# Designing a minibinder against BUD31

Our target is the BUD31 homolog, a small eukaryotic protein associated with the spliceosome. The site is mostly helical, with some loops, and mixes charged side chains with nonpolar ones.

The target sequence is: MSLATKLRRVRKSPPEGWDLIEPTLEQFEAKMREAETEPHEGKRKTEINWPIFRIHHQRSRYVYDMYYKKAEISRELYEFCLTAKFADAALIAKWKKQGYENLCCVKCVNTRDSNFGTACICRVPKSKLDAERVIECVHCGCHGCSG

Our starting design is an 89-residue helical minibinder: GLSFEEKLEEMVEIIEEYWEEVKKLDDKELKRIYKEFLEAVKKAKSKEEIEEVFEKVFDKVFEMDPNEEVLIVLSLLDLLYYFMAVMFQ

The predicted pose of the binder on its target:
Amino acid sequence: MSLATKLRRVRKSPPEGWDLIEPTLEQFEAKMREAETEPHEGKRKTEINWPIFRIHHQRSRYVYDMYYKKAEISRELYEFCLTAKFADAALIAKWKKQGYENLCCVKCVNTRDSNFGTACICRVPKSKLDAERVIECVHCGCHGCSG
Amino acid sequence: GLSFEEKLEEMVEIIEEYWEEVKKLDDKELKRIYKEFLEAVKKAKSKEEIEEVFEKVFDKVFEMDPNEEVLIVLSLLDLLYYFMAVMFQ
């Protein structure tokens, strides 16, 4: 789905400050289209969606940082980005909580069997793992996203 | 490669995994919409039909007044759309 299509569905004009962030959001949408058409040859089944998760995270982090860390966009523009799906509201909500500031995706925090408390290996702090343990998130391929 | 049916099965599994996040929401209408979306994807016979299902669910959720839970579902649907695009490229 293109940036123009997302803007059309929102049925609102972008707020003041849009020109500041539009070029970067366009770059992320272009990367998404490249990932959509990237050949699967030579990839493991888990790797096929890694680029989508990574770009989705990067796009959301950009918007989050512009608002919360840099204070370079207004609340109105930030909320517009969430409504238009230029950033992931669920992921950002997790980032605001202690211990989840670098969470790579929302799927990594719970399992179907919550009684055993197994989250994705990427959630285990490196200090609690043997040095030889390889961390590879099944969703994005990161080497750890815990604090 | 994978057949259409094998790809659809994998797509349905991904949508079911994200149900674990949606079922935690308070909004009963959002949960109903998501379950209808899941069932419609299961019945799809082509990539084009899956795309039509996505467009319908986006239209339904976009017509709701924005709040935190609506934005969460929109974000999940957007991500699922890209997974579908990769799966059925």
């Amino acid at each position: 789905m293109s940036l123009a299509t997302k803007l059309r569905r929102v049925r609102k004009s972008p707020p003041e400050g849009w020109d500041l962030i539009e070029p970067t959001l366009e770059q992320f949408e272009a990367k998404m289209r490249e990932a959509e058409t990237e050949p699967h040859e030579g990839k493991r089944k888990t790797e096929i969606n890694w680029p989508i998760f990574r770009i989705h995270h990067q796009r959301s982090r950009y918007v989050y940082d512009m608002y919360y860390k840099k204070a370079e966009i207004s609340r109105e523009l930030y909320e517009f980005c969430l409504t238009a799906k230029f950033a992931d509201a669920a992921l950002i909500a997790k980032w605001k909580k202690q211990g989840y500031e670098n969470l790579c995706c929302v799927k990594c925090v719970n399992t179907r069997d919550s009684n055993f408390g197994t989250a994705c290996i990427c959630r285990v702090p490196k200090s609690k793992l043997d040095a030889e343990r390889v961390i590879e998130c099944v969703h994005c391929g990161c080497h750890g996203c815990s604090g | 490669g994978l057949s259409f049916e094998e790809k659809l099965e994998e797509m349905v599994e991904i949508i079911e995994e994200y149900w674990e996040e949606v079922k935690k929401l308070d909004d009963k209408e959002l949960k109903r919409i998501y379950k209808e979306f899941l069932e419609a994807v299961k019945k799809a016979k082509s990539k084009e039909e899956i795309e039509e299902v996505f467009e319908k669910v986006f239209d339904k959720v976009f017509e709701m007044d924005p709040n935190e839970e609506v934005l969460i579902v929109l974000s999940l649907l957007d991500l699922l759309y890209y997974f579908m695009a990769v799966m059925f490229q």

Every structure and every change in binding here comes from a computational prediction, and none has been measured. Each candidate is made from the best design so far and compared with it.

## Along the fourth helix

We begin with S75→V, in the binder's fourth helix, which supplies most of the starting interface. The serine rests against target D88 and hydrogen-bonds to the backbone of A89. The mutation is predicted to weaken binding, and the binder has no reliable placement. Valine lacks the hydroxyl and adds a branch, which may crowd this spot.

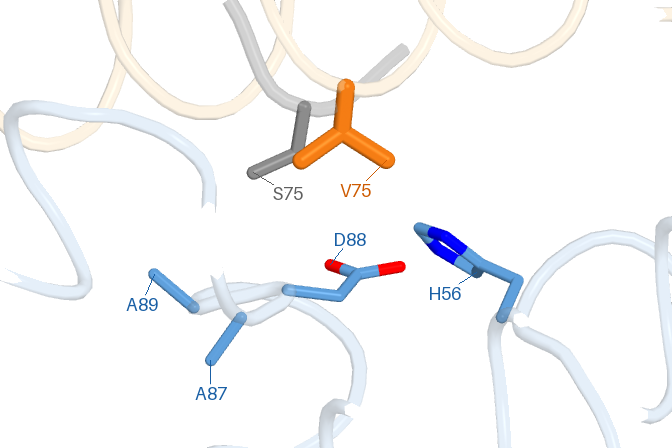
S75→V near target H56, A87, D88 and A89, with the old side chain gray, the new one orange and the target's residues blue. These views use one predicted model apiece and draw its polar contacts as dashes; a bond that most other predictions lack is treated as absent in the text.

Next comes I72→W/Q89→F. Binder I72 touches target A90, while Q89, at the binder's tip, lies against target H40 and hydrogen-bonds to the backbone of E36 and E38. Predicted binding weakens, and the pose is uncertain. Tryptophan may be too bulky, and phenylalanine cannot make glutamine's side-chain hydrogen bonds, but either could be responsible.

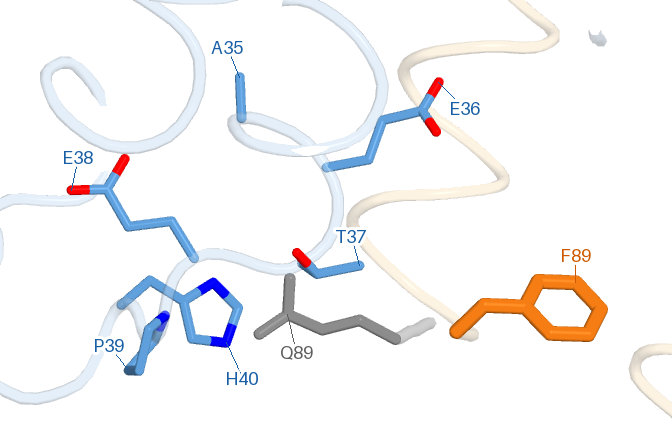
Q89→F beside the target stretch from A35 to H40.

Consider Y82→L/V86→T. Binder Y82 hydrogen-bonds to target E29 and the M1 backbone, and sits against M32, E36 and I52. Binder V86 touches target H40 and I52, and its backbone bonds to H40. This pair is predicted to weaken binding, leaving no dependable structure. Losing tyrosine's reach could matter, as could putting a polar threonine beside I52.

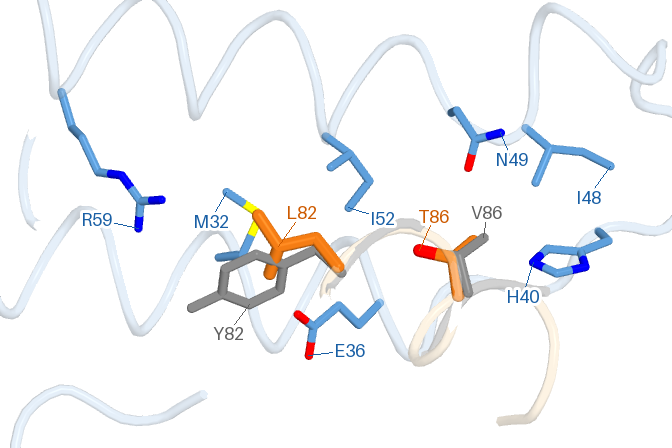
Y82→L/V86→T among target M32, E36, H40 and I52.

Now take F58→V/L74→D/S75→E. Binder F58, on the third helix, contacts target M1 and K85; L74 also touches that lysine, and S75 meets D88 and A89. Binding is again predicted to weaken, with no clear docking position. The candidate gives up nonpolar surface and brings negative charge toward target D88, both plausible costs.

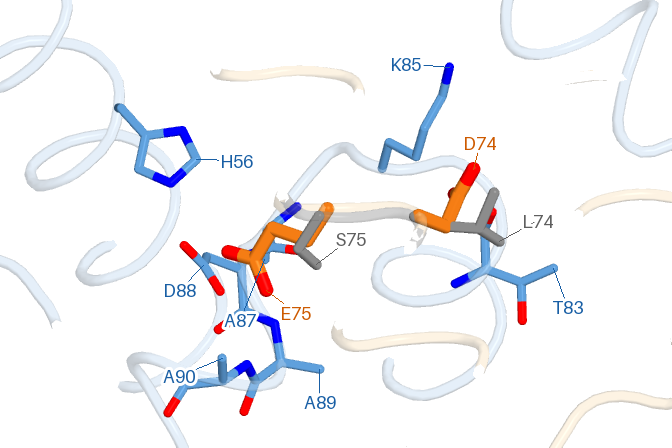
L74→D/S75→E laid onto the earlier pose, near target T83, K85 and D88.

With F83→L, we change a binder residue nestled against target N49, I52 and F53. This is predicted to strengthen binding. Leucine keeps the same partners, and binder V86 gains contact with target I48. Perhaps the smaller side chain lets the helix settle more comfortably. We carry L83 forward.

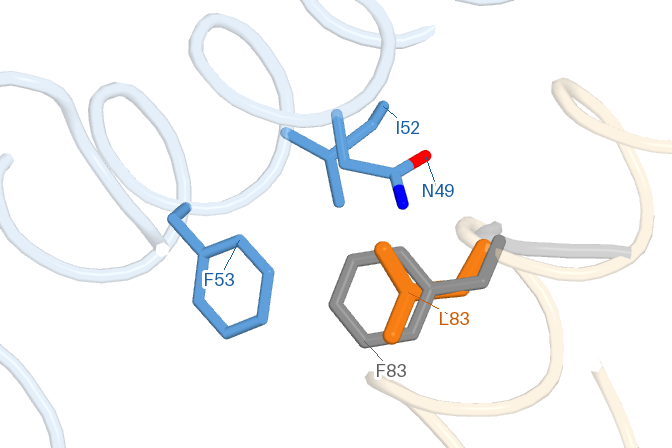
F83→L against target N49, I52 and F53.

## The binder's tip

What about V86→M? The valine now lies against target I48 and I52, with its backbone bonded to H40. The mutation is predicted to weaken binding, and the arrangement of the complex becomes unclear. Methionine is also nonpolar, so its length and shape are the likelier problem.

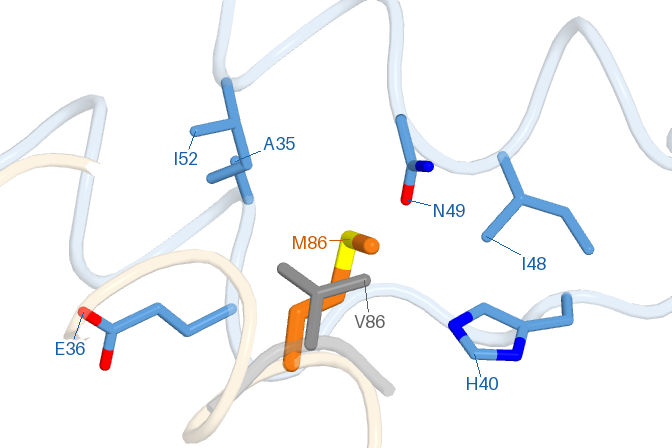
V86→M near target H40, I48 and I52.

We turn to Q89→F on its own. Here the glutamine hydrogen-bonds to target H40 and the backbone of E36 and E38, and also touches T37. Predicted binding weakens, without a trustworthy pose. So this mutation is unfavorable even without W72, probably because a nonpolar ring leaves polar partners unsatisfied.

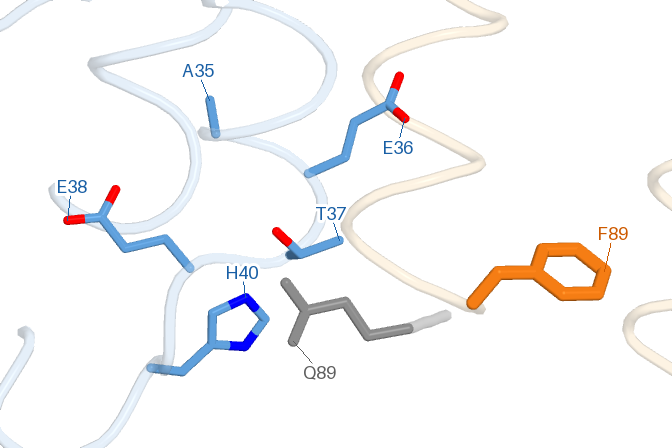
Q89→F alongside target E36, T37, E38 and H40.

Q89→K replaces the same glutamine, with the same partners. It too is predicted to weaken binding, and the binder's position is unresolved. Nearby glutamates might seem to invite lysine, but the existing bonds are to their backbone. An amide, which both donates and accepts hydrogen bonds, may fit that pattern better.

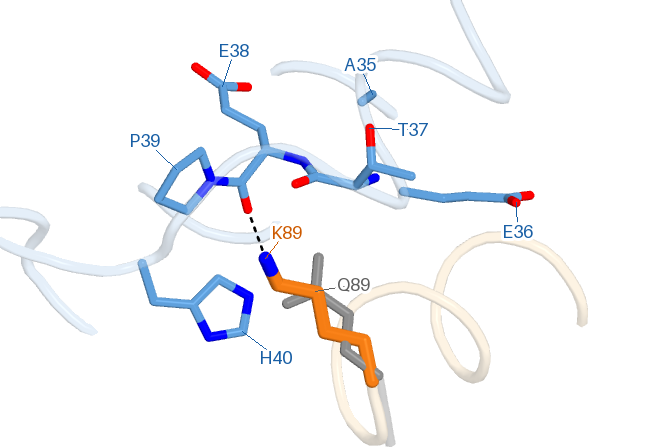
Q89→K near target E36, E38 and H40.

## Around target T83 and the central tyrosine

At the other end of the fourth helix, we try L71→F/I72→K. Binder L71 contacts target L82 and T83, and I72 contacts A90. Together, the mutations are predicted to strengthen binding. F71 keeps its partners, and K72 reaches both A89 and A90. Binder L74 gains target T83 and binder E20 forms a salt bridge with R112, although S75 loses its bond to the A89 backbone. Broader packing may explain the gain, but we cannot divide the credit. Both mutations stay.

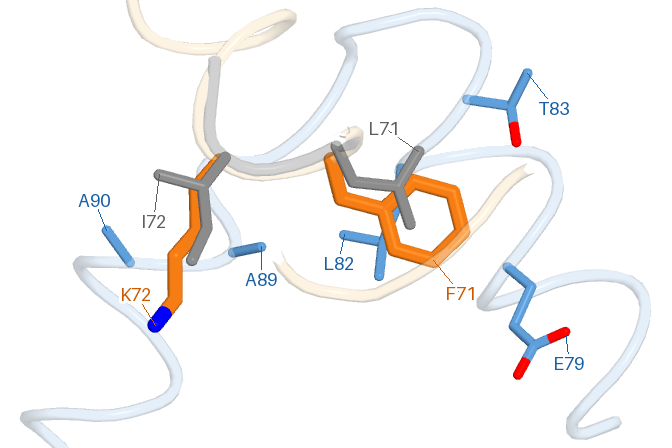
L71→F/I72→K beside target L82, T83, A89 and A90.

Y82→F removes just the hydroxyl from the tyrosine that bonds to target E29 and the M1 backbone and packs against M32, E36 and I52. The result is a large predicted weakening of binding, with no credible pose. Since the ring remains, we can infer that the hydroxyl's hydrogen bonds are important.

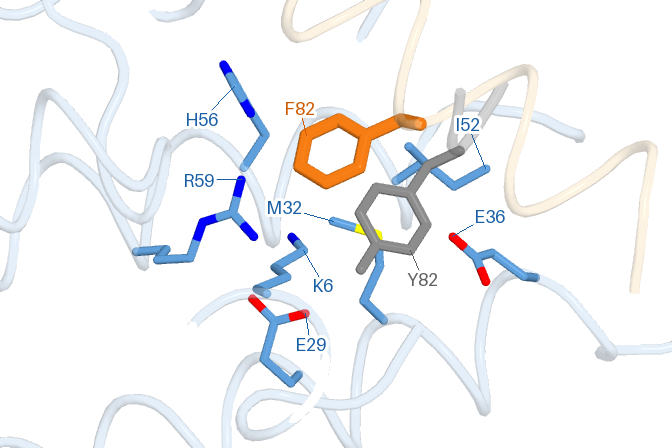
Y82→F surrounded by target E29, M32, E36 and I52.

On the binder's third helix, F62→L changes a ring that touches target R9, T83 and K85. This is predicted to strengthen binding greatly. Yet leucine keeps only R9, so the contacts do not explain the gain; relief of crowding is one possibility. L62 joins the best design so far.

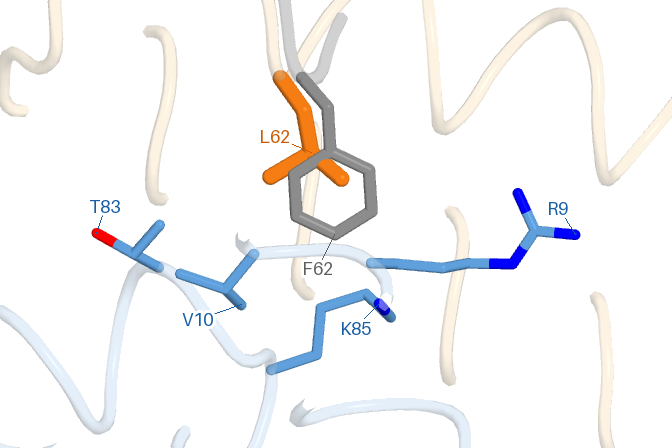
F62→L near target R9, V10, T83 and K85.

Next is L74→M/Q89→N. Binder L74 rests on target T83 and K85, while Q89 bonds to H40 and the backbone of E36 and E38. The pair is predicted to weaken binding. Methionine retains target K85 but loses T83, and asparagine retains only the bond to E36. The shorter amide probably cannot span the loop, though either loss could contribute.

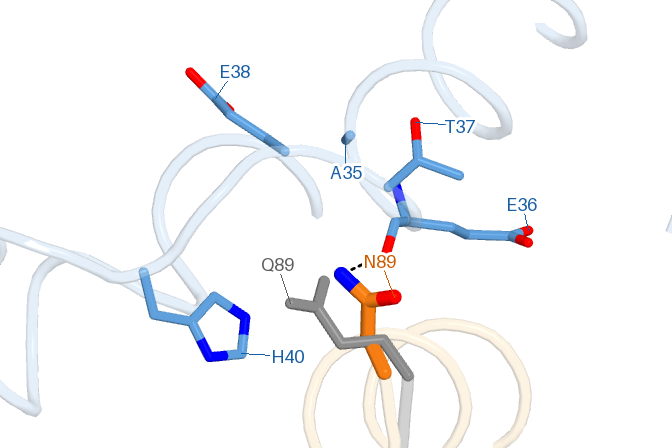
Q89→N beside target E36, E38 and H40.

## The rim and the flanking helices

Now we have L2→M/S75→G/A85→K. Binder L2 has no lasting target contact, S75 now hydrogen-bonds to target D88, and A85 touches E36. Predicted binding strengthens. M2 still makes no steady contact, G75 only grazes target H56, A87 and D88, and binder L62 picks up T83. The binder's new K85 lies against E36, where its charge may help, though no salt bridge appears. Glycine may allow a closer approach, which would fit valine's earlier result. No mutation is isolated here, and all three are kept.

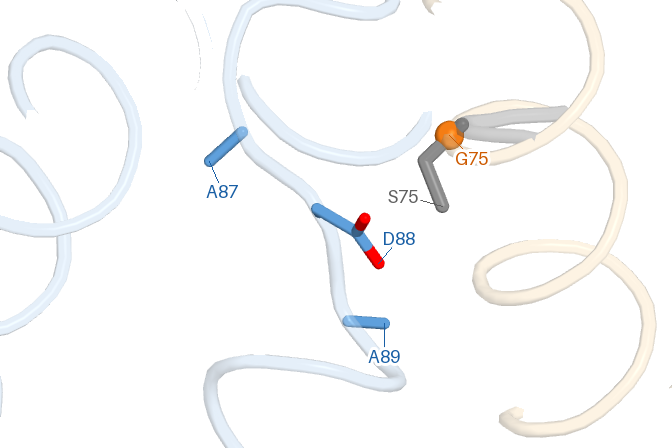
S75→G next to target A87, D88 and A89.

Consider E10→H/F71→M/L74→F. Binder E10, on the first helix, forms a salt bridge with target K45. F71 touches target E79, L82 and T83, and L74 touches T83 and K85. This combination is predicted to weaken binding sharply, and the pose shifts. H10 touches target K45 and bonds to N49, M71 moves to R9, A84 and K85, and F74 meets M1, K6 and R9. Binder E55 loses its salt bridge to R9, and F58 loses target K85. The new contacts apparently fail to replace the old arrangement.

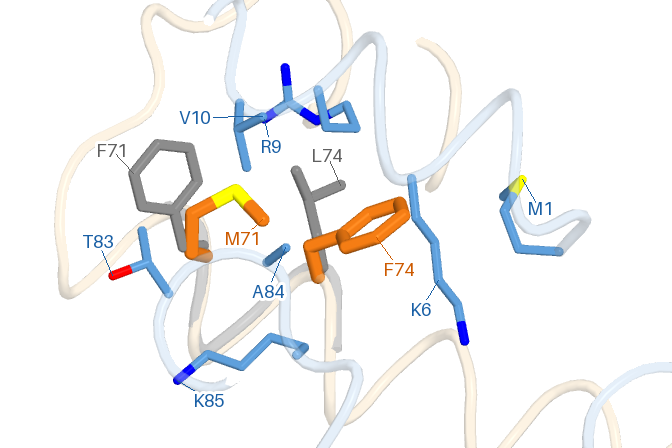
F71→M/L74→F with the old binder laid onto the new pose, near target M1, K6, R9 and K85.

K85→T changes the binder lysine that lies against target E36. Binding is predicted to weaken greatly. Threonine still touches E36, but farther away binder F58 loses target M1, and binder D59 loses a salt bridge to R9. Lysine's charge may help position the binder, and branched threonine is also less suited to a helix. This supports keeping lysine, without showing that it caused the earlier gain.

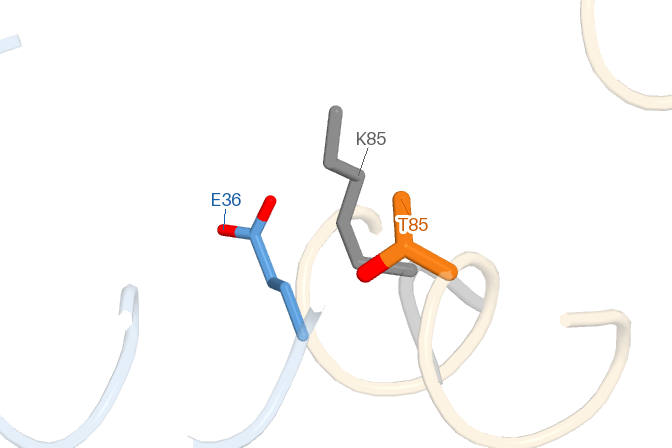
K85→T in the binder, facing target E36.

We move to E10→K/Y18→E/L74→F. Binder E10 pairs with target K45, Y18 rests on K107, and L74 contacts T83 and K85. Predicted binding falls steeply, with a shifted pose. K10 scarcely reaches target K45 and N49, E18 has no stable partner, and F74 moves to K6 and V10. Binder E6 now pairs with K45, but E55 loses R9 and F58 loses M1. Repulsion between lysines may contribute. Both shifted candidates replace E10 and introduce F74, so we cannot separate those effects.

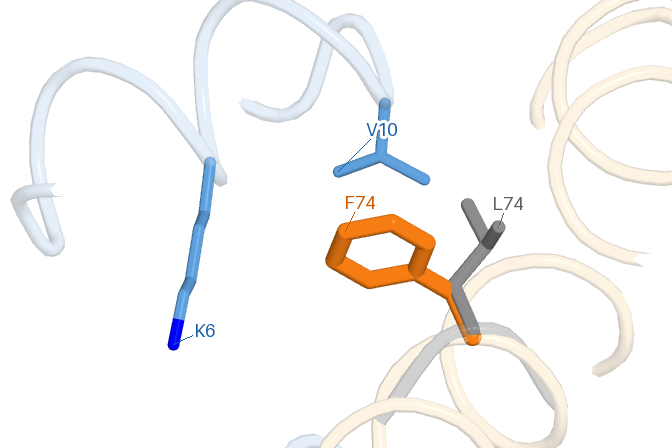
L74→F with the old binder laid onto the new pose, near target K6 and V10.

D78→N/Y82→K alters the middle of the interface. Binder D78 forms salt bridges with target K6 and R59 and touches K85, while Y82 bonds to E29 and M1 and packs against M32, E36 and I52. A large weakening of binding is predicted, and no convincing complex emerges. Neutralizing the aspartate and adding a lysine near basic target residues probably hurts, as does the likely cost of losing tyrosine's ring and hydroxyl.

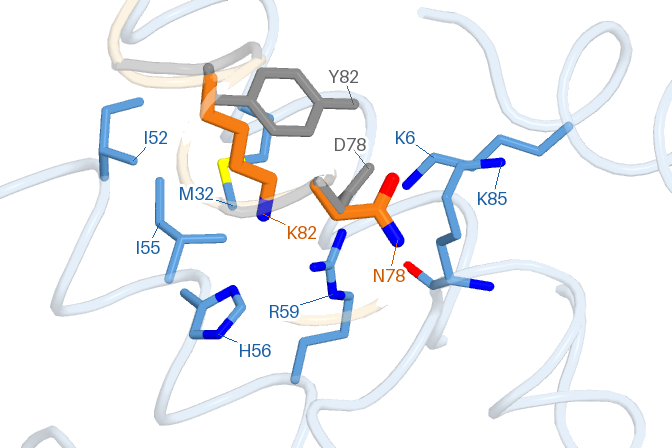
D78→N/Y82→K laid onto the earlier pose, near target K6, M32, I52 and R59.

## What this target wants

The best design overall carries L2→M/F62→L/L71→F/I72→K/S75→G/F83→L/A85→K. It is predicted to bind far more strongly than the starting design, with a confidently modelled interface.

Its sequence is: GMSFEEKLEEMVEIIEEYWEEVKKLDDKELKRIYKEFLEAVKKAKSKEEIEEVFEKVFDKVLEMDPNEEVFKVLGLLDLLYYLMKVMFQ

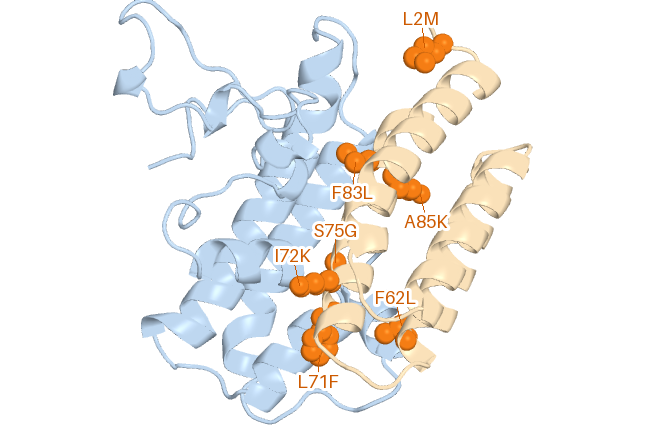
The final complex, with the target pale blue, the binder pale orange and side chains that differ from the start as orange spheres.

The predictions favor a fourth helix anchored by specific polar groups: tyrosine at binder position 82 for target E29 and the M1 backbone, and glutamine at 89 for the stretch from E36 to H40. Aspartate at 78 suits target K6 and R59, though it was changed only alongside Y82. Acidic binder residues at 10, 55 and 59 complement target K45 and R9, and lysine is preferred to threonine at 85, facing E36.

For packing, they favor moderate size: leucine over phenylalanine at binder positions 62 and 83, and valine over methionine at 86. Leucine at 74, phenylalanine at 71, lysine at 72 and glycine at 75 suit the target's surface from E79 to A90, although that evidence comes from combined mutations.

The predictions argue against removing the Y82 hydroxyl, exchanging Q89 for a ring or a charge, or putting a branched side chain at 75. More tentatively, they discourage enlarging position 74 to a ring and giving up the acids that face the target's basic residues.